The target is a DUF600 family protein from Thalassolituus maritimus.

Target sequence: MVNMSLTVDQIYEKIADNIVSSIDQKWEAAFIDFLYFGDAAEYKGTYIPEDGSEKTEFKVGYKNYKLLKELNLLTSTTQEPWNHARYVLSHNGEFSVTFEWDQDLTDEIEANS

Starting nanobody, numbered sequentially along its chain: QVQLQESGGGLVQAGGSLRLSCAASGSISSFFWSGWYRQAPGKEREFVAGIFSNGITNYADSVKGRFTISRDNAKNTVYLQMNSLKPEDTAVYYCAVGGGGYPVVSLGPGGAYGYWGQGTQVTVSS

The two are predicted to dock like this:
Amino acid sequence: MVNMSLTVDQIYEKIADNIVSSIDQKWEAAFIDFLYFGDAAEYKGTYIPEDGSEKTEFKVGYKNYKLLKELNLLTSTTQEPWNHARYVLSHNGEFSVTFEWDQDLTDEIEANS
Amino acid sequence: QVQLQESGGGLVQAGGSLRLSCAASGSISSFFWSGWYRQAPGKEREFVAGIFSNGITNYADSVKGRFTISRDNAKNTVYLQMNSLKPEDTAVYYCAVGGGGYPVVSLGPGGAYGYWGQGTQVTVSS
Repeated sequence: MVNMSLTVDQIYEKIADNIVSSIDQKWEAAFIDFLYFGDAAEYKGTYIPEDGSEKTEFKVGYKNYKLLKELNLLTSTTQEPWNHARYVLSHNGEFSVTFEWDQDLTDEIEANS
Repeated sequence: QVQLQESGGGLVQAGGSLRLSCAASGSISSFFWSGWYRQAPGKEREFVAGIFSNGITNYADSVKGRFTISRDNAKNTVYLQMNSLKPEDTAVYYCAVGGGGYPVVSLGPGGAYGYWGQGTQVTVSS
């Protein structure tokens, strides 16, 4: 399937909107950690409530998984590969994405294949 | 793409009120966030107020209870009602949509950047 129908910027914005829709209280920051194994992924969503209570989980959902998988296809290259992305959305509308290569994850996958 | 134009700034006495407007050339309802930042001379741009696509609003502590953000999707306009103004509210006020103040680093092609207006000056005299 060709993934050129969405740009990287569109993916970032759609993930942000999905996070906003998934949290029904005021929050300071929300996070998605995405670990990509090729044929599977792990993903976890957490947020920091505005009231100072403990970091709380939210359901990332299949929609965000698909967007993050597409993001991997568009942005992970032989020269700059990644298998871990961290998406951060702040209450002030700012967001950031960092990509990492987790060699321990890669070694685990290869050992079990 | 989207162009933003602020209006409603000006000179006002402390204790007074102003209403800022931000008109967008496109639909503001399609952005996950819209809001206001401000920048005083010699200081970094700071968050003032924002409204998410689901209607949740957020405010900087310094303006809570005095400022109210709202939007009119039919007019593609975001408003900032500023009451009980103080001299420390003096700044250039910028409207932004999308990710406003997009993070310093994007690791992907093209990166994601918010759209910003030109700014409107608010001056509060004592």

All structures and binding effects here are model predictions, so experiments could tell a different story.

## Variant 1

The mutations are leucine in place of Trp33, which rests against target Asn92 and Gly93, and glutamate in place of Ser53, which hydrogen-bonds to target Asp17. Against the starting design, predicted binding heavily favors the start. No reliable pose emerges, plausibly because glutamate repels Asp17, though leucine may also cost packing.

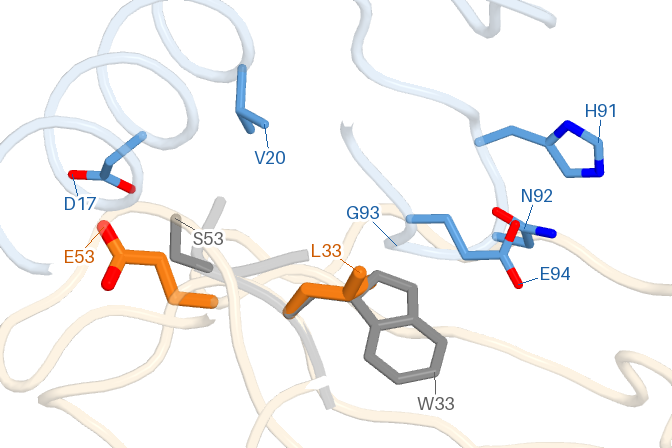
Leu33 and Glu53 overlaid on the earlier pose near target Asp17, Asn92 and Gly93, with old side chains gray, new ones orange and target residues blue. Throughout, dashed lines are the polar contacts of just the one model drawn; a bond that most other predictions lack is treated as absent in the text.

## Variant 2

Glutamate goes in place of Thr57, whose backbone hydrogen-bonds to target Lys26, and tyrosine in place of Gly111, which has no lasting contact. This binder is predicted to outbind the start and becomes the best design so far. Glu57 keeps the backbone bond, Tyr111 hydrogen-bonds to target Asp9 and lies against Tyr12, and binder Tyr113 meets target Glu13. The added CDR3 contacts probably help, as might an acid near Lys26.

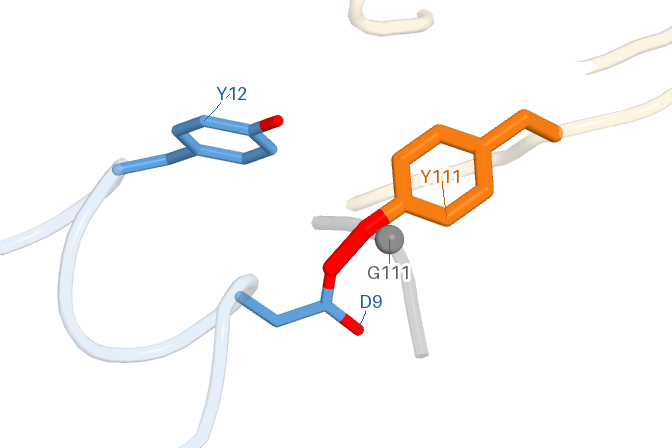
Tyrosine in place of Gly111 near target Asp9 and Tyr12, with the old binder overlaid on the new pose.

## Variant 3

Next comes tryptophan in place of Phe52, which touches target Val20, Trp27 and His91, and methionine in place of Tyr111, the partner of target Asp9 and Tyr12. The binder is expected to bind less avidly, so both are dropped. The pose shifts and Trp52 additionally reaches target Leu89 and Gly93, but Met111 holds nothing. Losing the tyrosine's contacts may outweigh the larger ring's reach.

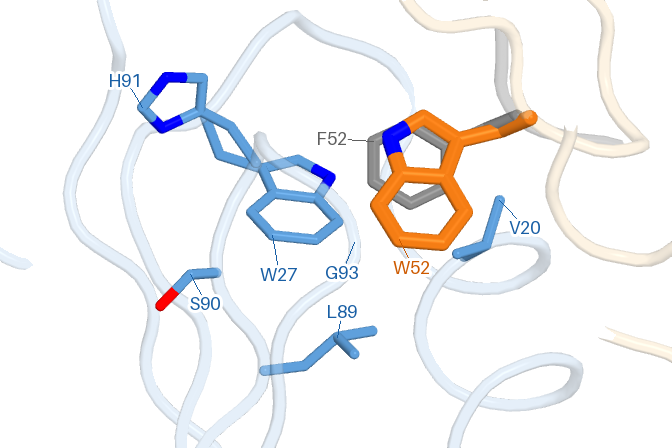
Tryptophan in place of Phe52 among target Val20, Trp27, Leu89 and His91.

## Variant 4

This variant has tyrosine in place of Ile56 and serine in place of Asn58, which lean on target Lys26 and His91 respectively. It likely ranks below the best design so far in predicted binding. Tyr56 and Ser58 gain hydrogen bonds to the target backbone at Trp27 and His91. However, the pose moves and binder Phe32 loses target Asp17 and Leu89, perhaps a poor trade.

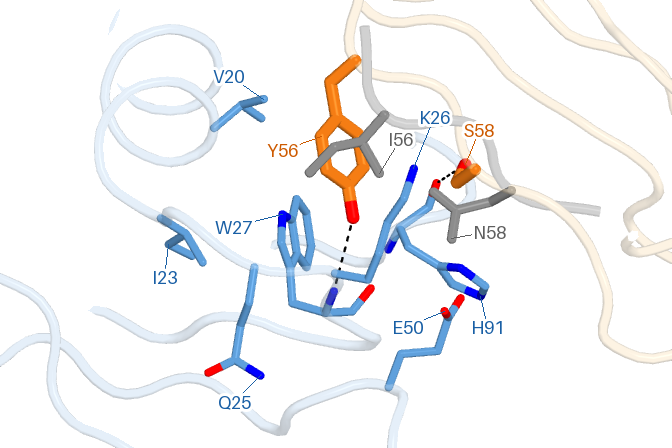
The new Tyr56 and Ser58 beside target Lys26, Trp27 and His91.

## Variant 5

Lysine goes in place of Asn58, next to target His91, and arginine in place of Pro103, which sits on target Phe95. In modelled binding, the best design so far keeps a large advantage. Lys58 forms a salt bridge with target Glu50, but Arg103 only grazes the Phe95 strand, and binder Glu57 loses its bond to target Lys26. Those losses may be decisive.

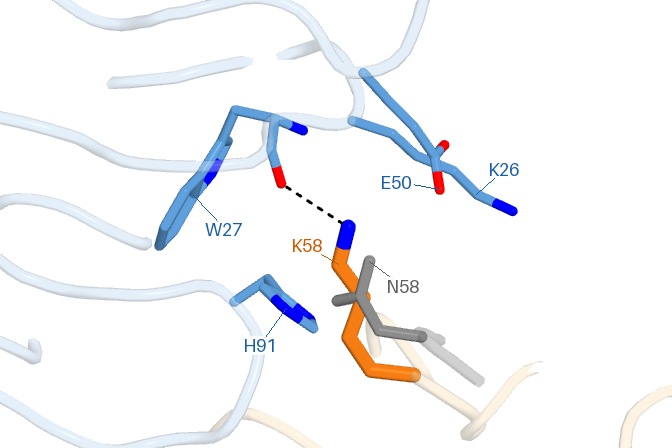
Lysine in place of Asn58 near target Trp27, Glu50 and His91.

## Variant 6

Here phenylalanine stands in place of Trp33, which covers target Asn92 and Gly93, and tryptophan in place of Tyr102, currently without a steady partner. The binder is predicted to outbind the best design so far, and both mutations carry forward. Phe33 keeps the same contacts, suggesting a smaller ring suffices. Trp102 touches and hydrogen-bonds to target Glu94, which binder Tyr37 releases. Either mutation could explain the gain.

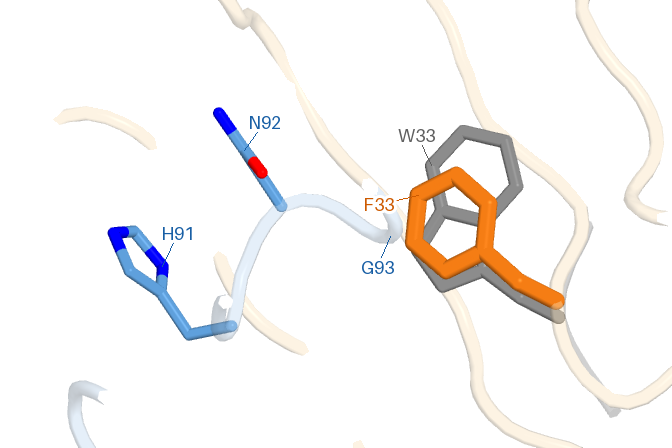
Phenylalanine in place of Trp33 beside target Asn92 and Gly93.

## Variant 7

The pair is aspartate in place of Ser53, the partner of target Asp17, and glutamine in place of Tyr113, now against target Asp9. By prediction, the binder may well bind far less avidly. It finds no convincing pose. An acid facing Asp17 is again suspect, although losing the ring at 113 could contribute.

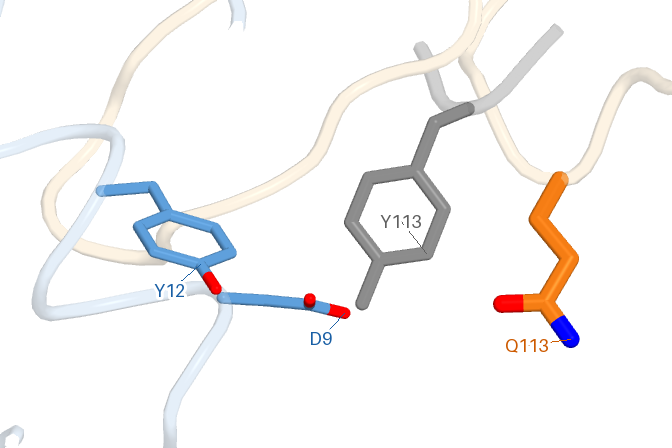
Glutamine in place of Tyr113, overlaid on the earlier pose near target Asp9 and Tyr12.

## Variant 8

Isoleucine goes in place of Phe52, which covers target Val20, Trp27 and His91, and tyrosine in place of Trp102, which engages target Glu94. As a predicted binder, this ranks far below the best design so far, with no dependable pose. Earlier designs dock with Tyr102, so the missing ring at 52 is the likelier cause.

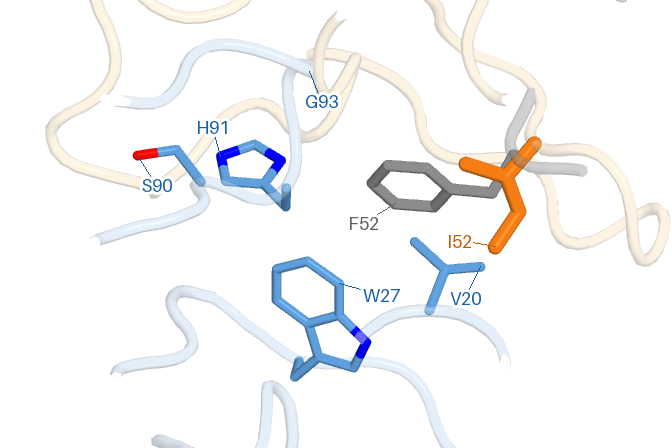
Isoleucine in place of Phe52, overlaid on the earlier pose near target Val20, Trp27 and His91.

## Variant 9

Serine in place of Asn58, beside target His91, now comes with phenylalanine in place of Tyr113, beside target Asp9. The computed binding comparison goes strongly to the best design so far. Both residues keep their partners, and Ser58 adds a bond to the His91 backbone, but binder Phe32 and Glu57 lose backbone bonds to target Glu13 and Lys26. These changes hardly explain so large a drop.

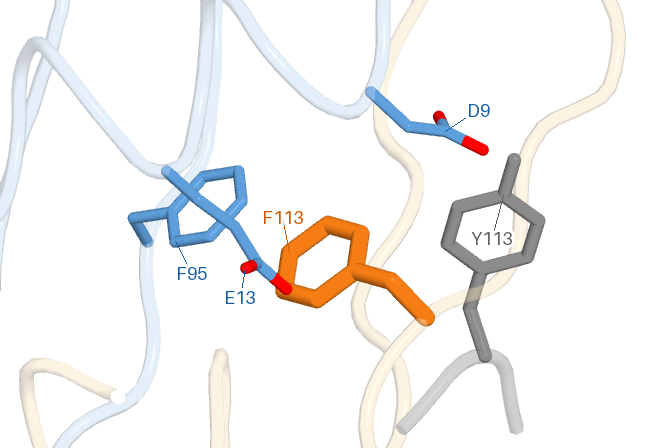
Phenylalanine in place of Tyr113 near target Asp9, Glu13 and Phe95, with the old binder overlaid on the new pose.

## Variant 10

Asparagine goes in place of Phe31, which just brushes target Glu13, and isoleucine in place of Phe32, which spans target Glu13, Ala16, Asp17, Leu89, Gly93 and Phe95. The binder is predicted to underperform the best design so far by a wide margin. Ile32 retains only Glu13 and Asp17, the pose shifts, and binder Ser53 loses its hydrogen bond. Isoleucine seems too short to bridge helix and strand.

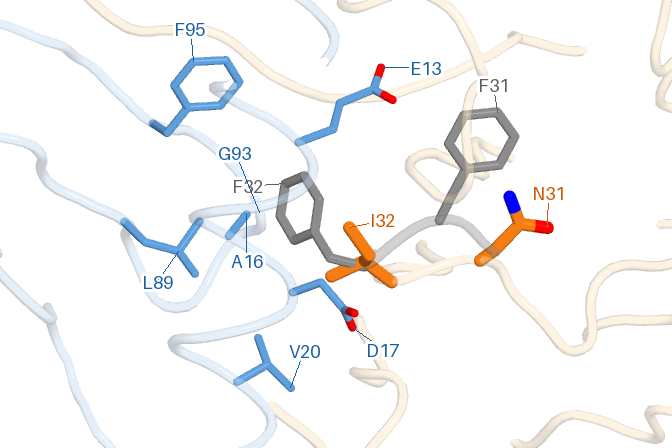
The new Asn31 and Ile32 near target Glu13, Asp17 and Phe95.

## Variant 11

This one combines glutamate in place of Ser53, bonded to target Asp17, with lysine in place of Ile56, resting on target Lys26. Much less avid binding is expected, and no trustworthy pose appears. Each new charge would face a like charge, making repulsion a reasonable explanation.

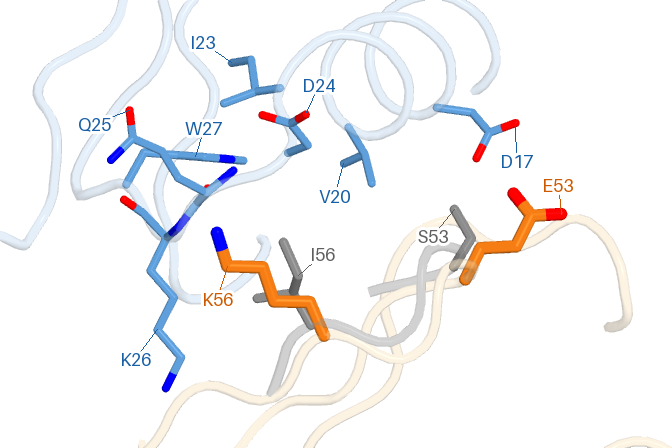
The new Glu53 and Lys56 overlaid on the earlier pose near target Asp17 and Lys26.

## Variant 12

Lysine goes in place of Phe32, which bridges the target's Ala16 helix and Phe95 strand, and tryptophan in place of Phe52, on target Val20, Trp27 and His91. Predicted binding ranks far below the best design so far. The pose is unresolved. Since Trp52 docks in variant 3, burying a charge at 32 is probably the greater problem.

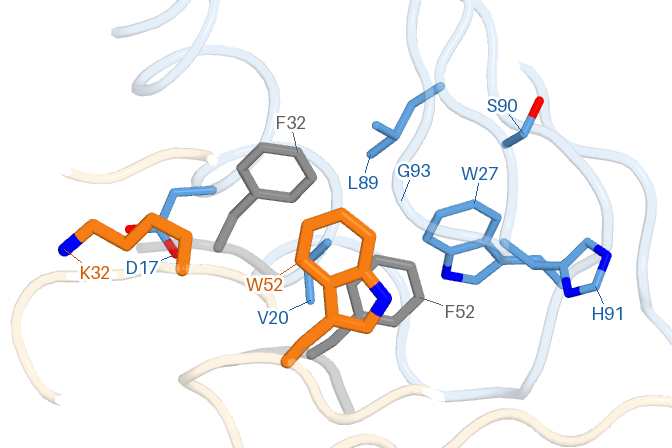
The new Lys32 and Trp52 with target Asp17, Val20, Trp27 and Leu89.

## Variant 13

The mutations are histidine in place of Phe33, over target Asn92 and Gly93, and methionine in place of Ser106, which skims target Val97 and Thr98. The predicted binding advantage stays with the best design so far. His33 keeps both partners and Met106 settles against Thr98, so the contacts leave the decline unexplained.

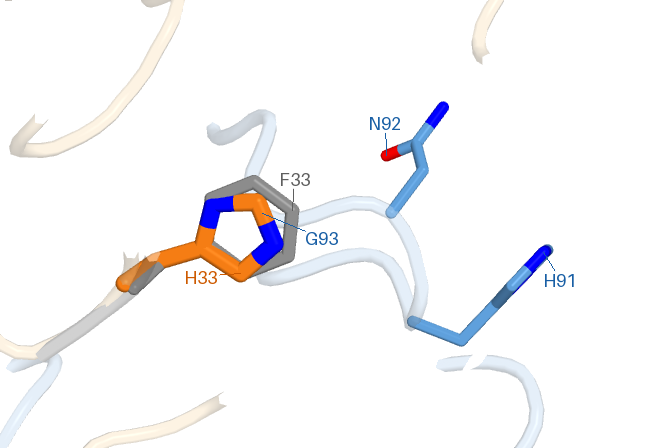
Histidine in place of Phe33 beside target Asn92 and Gly93.

## Variant 14

Valine goes in place of Phe52, against target Val20, Trp27 and His91, and glutamate in place of Asn58, also against His91. The modelled binder greatly underperforms the best design so far and has no credible pose. Valine probably underfills the ring's space, while Glu58 may repel target Glu50.

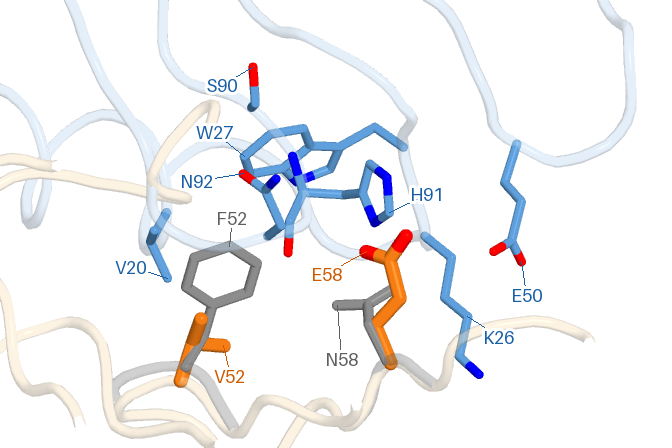
The new Val52 and Glu58 overlaid on the earlier pose near target Trp27, Glu50 and His91.

## Variant 15

Aspartate appears both in place of Phe33, on target Asn92 and Gly93, and in place of Ile56, on target Lys26. The prediction is that it may well bind far less avidly. It cannot be placed with confidence, presumably because short, charged side chains give up nonpolar packing and are costly to strip of water.

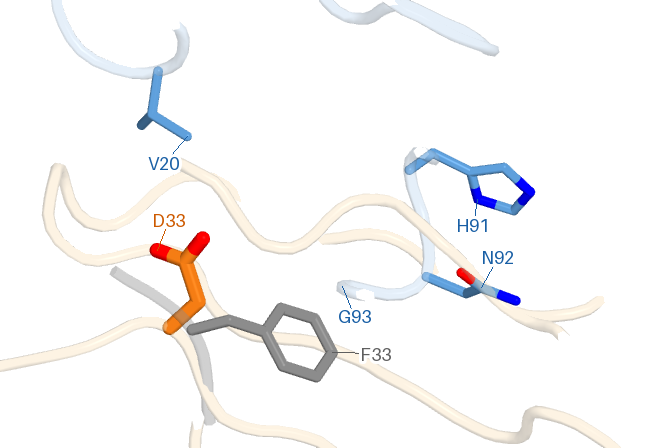
Aspartate in place of Phe33, overlaid on the earlier pose near target Asn92 and Gly93.

## Variant 16

Phenylalanine goes both in place of Trp102, bonded to target Glu94, and in place of Tyr113, against target Asp9. This likely ranks above the best design so far in predicted binding, and both mutations stay. Phe102 has no persistent contact, while Phe113 moves to target Gly93 and Glu94. CDR3 may sit more comfortably, but the contacts offer no clear reason.

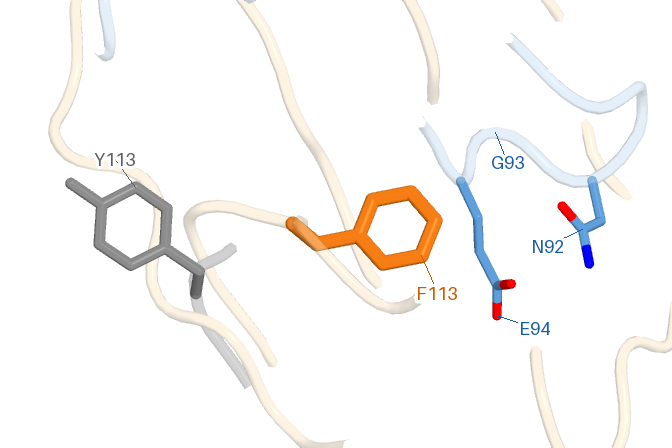
Phenylalanine in place of Tyr113 near target Gly93 and Glu94, with the old binder overlaid on the new pose.

## Variant 17

Tyrosine goes in place of Phe32, which touches target Glu13, Ala16, Asp17, Leu89 and Gly93, and glycine in place of Leu107, which has no stable contact. Against the best design so far, predicted binding favors the variant, and it is kept. Tyr32 gives up Leu89 but hydrogen-bonds to the Gly93 backbone. In the shifted pose, binder Pro103 meets target Phe95, and binder Val104 pairs backbones with target Val97. The added hydroxyl, a more flexible loop, or both could be responsible.

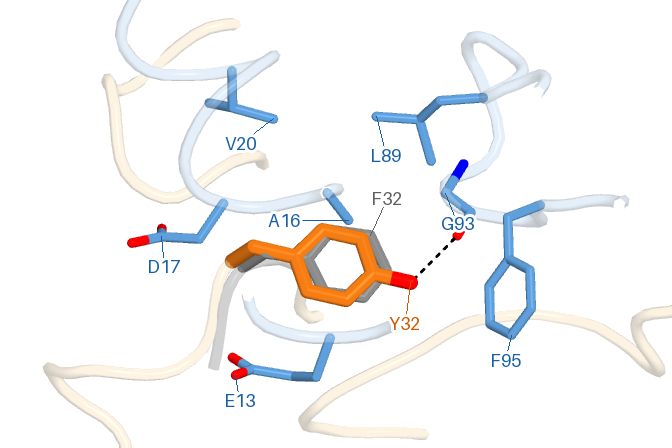
Tyrosine in place of Phe32 among target Glu13, Ala16, Asp17 and Gly93.

## What the predictions favor

Variant 17 is the best overall, with a confident modelled interface and far better predicted binding than the start. It carries Tyr32, Phe33, Glu57, Phe102, Gly107, Tyr111 and Phe113.

Final sequence: QVQLQESGGGLVQAGGSLRLSCAASGSISSFYFSGWYRQAPGKEREFVAGIFSNGIENYADSVKGRFTISRDNAKNTVYLQMNSLKPEDTAVYYCAVGGGGFPVVSGGPGYAFGYWGQGTQVTVSS

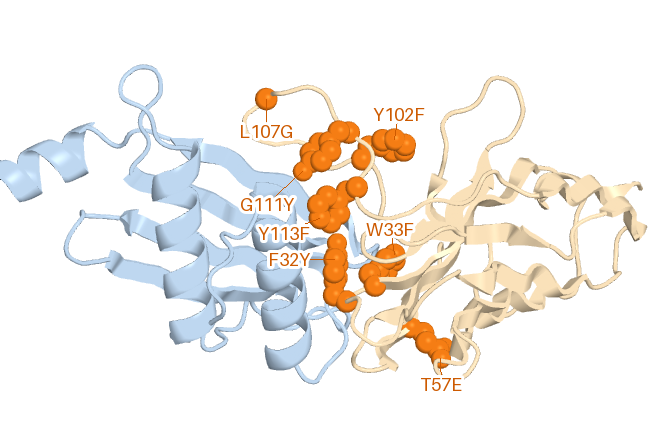
The final complex, with the target pale blue, the binder pale orange and side chains that differ from the start as orange spheres.

Because mutations come in pairs, individual preferences are inferences. The predictions favor an aromatic core on the binder: tyrosine or phenylalanine at 32 between the target's helix and Gly93, phenylalanine at 33 over target Asn92 and Gly93, and phenylalanine at 52 against target Val20, Trp27 and His91.

Around that core, they favor a small, neutral Ser53 bonding to target Asp17, a nonpolar Ile56 along target Lys26, and Asn58 at target His91. In CDR3, Tyr111 bonds to target Asp9, Phe113 ends up against the target's helix and Phe95, and the backbone of binder residues 104 and 106 pairs with target Val97.

They argue against acids at 53, aliphatic or charged replacements for the core rings, and charges at 56. Extra hydrogen bonds or salt bridges from position 58 appear to be a poor bargain when established contacts are lost elsewhere.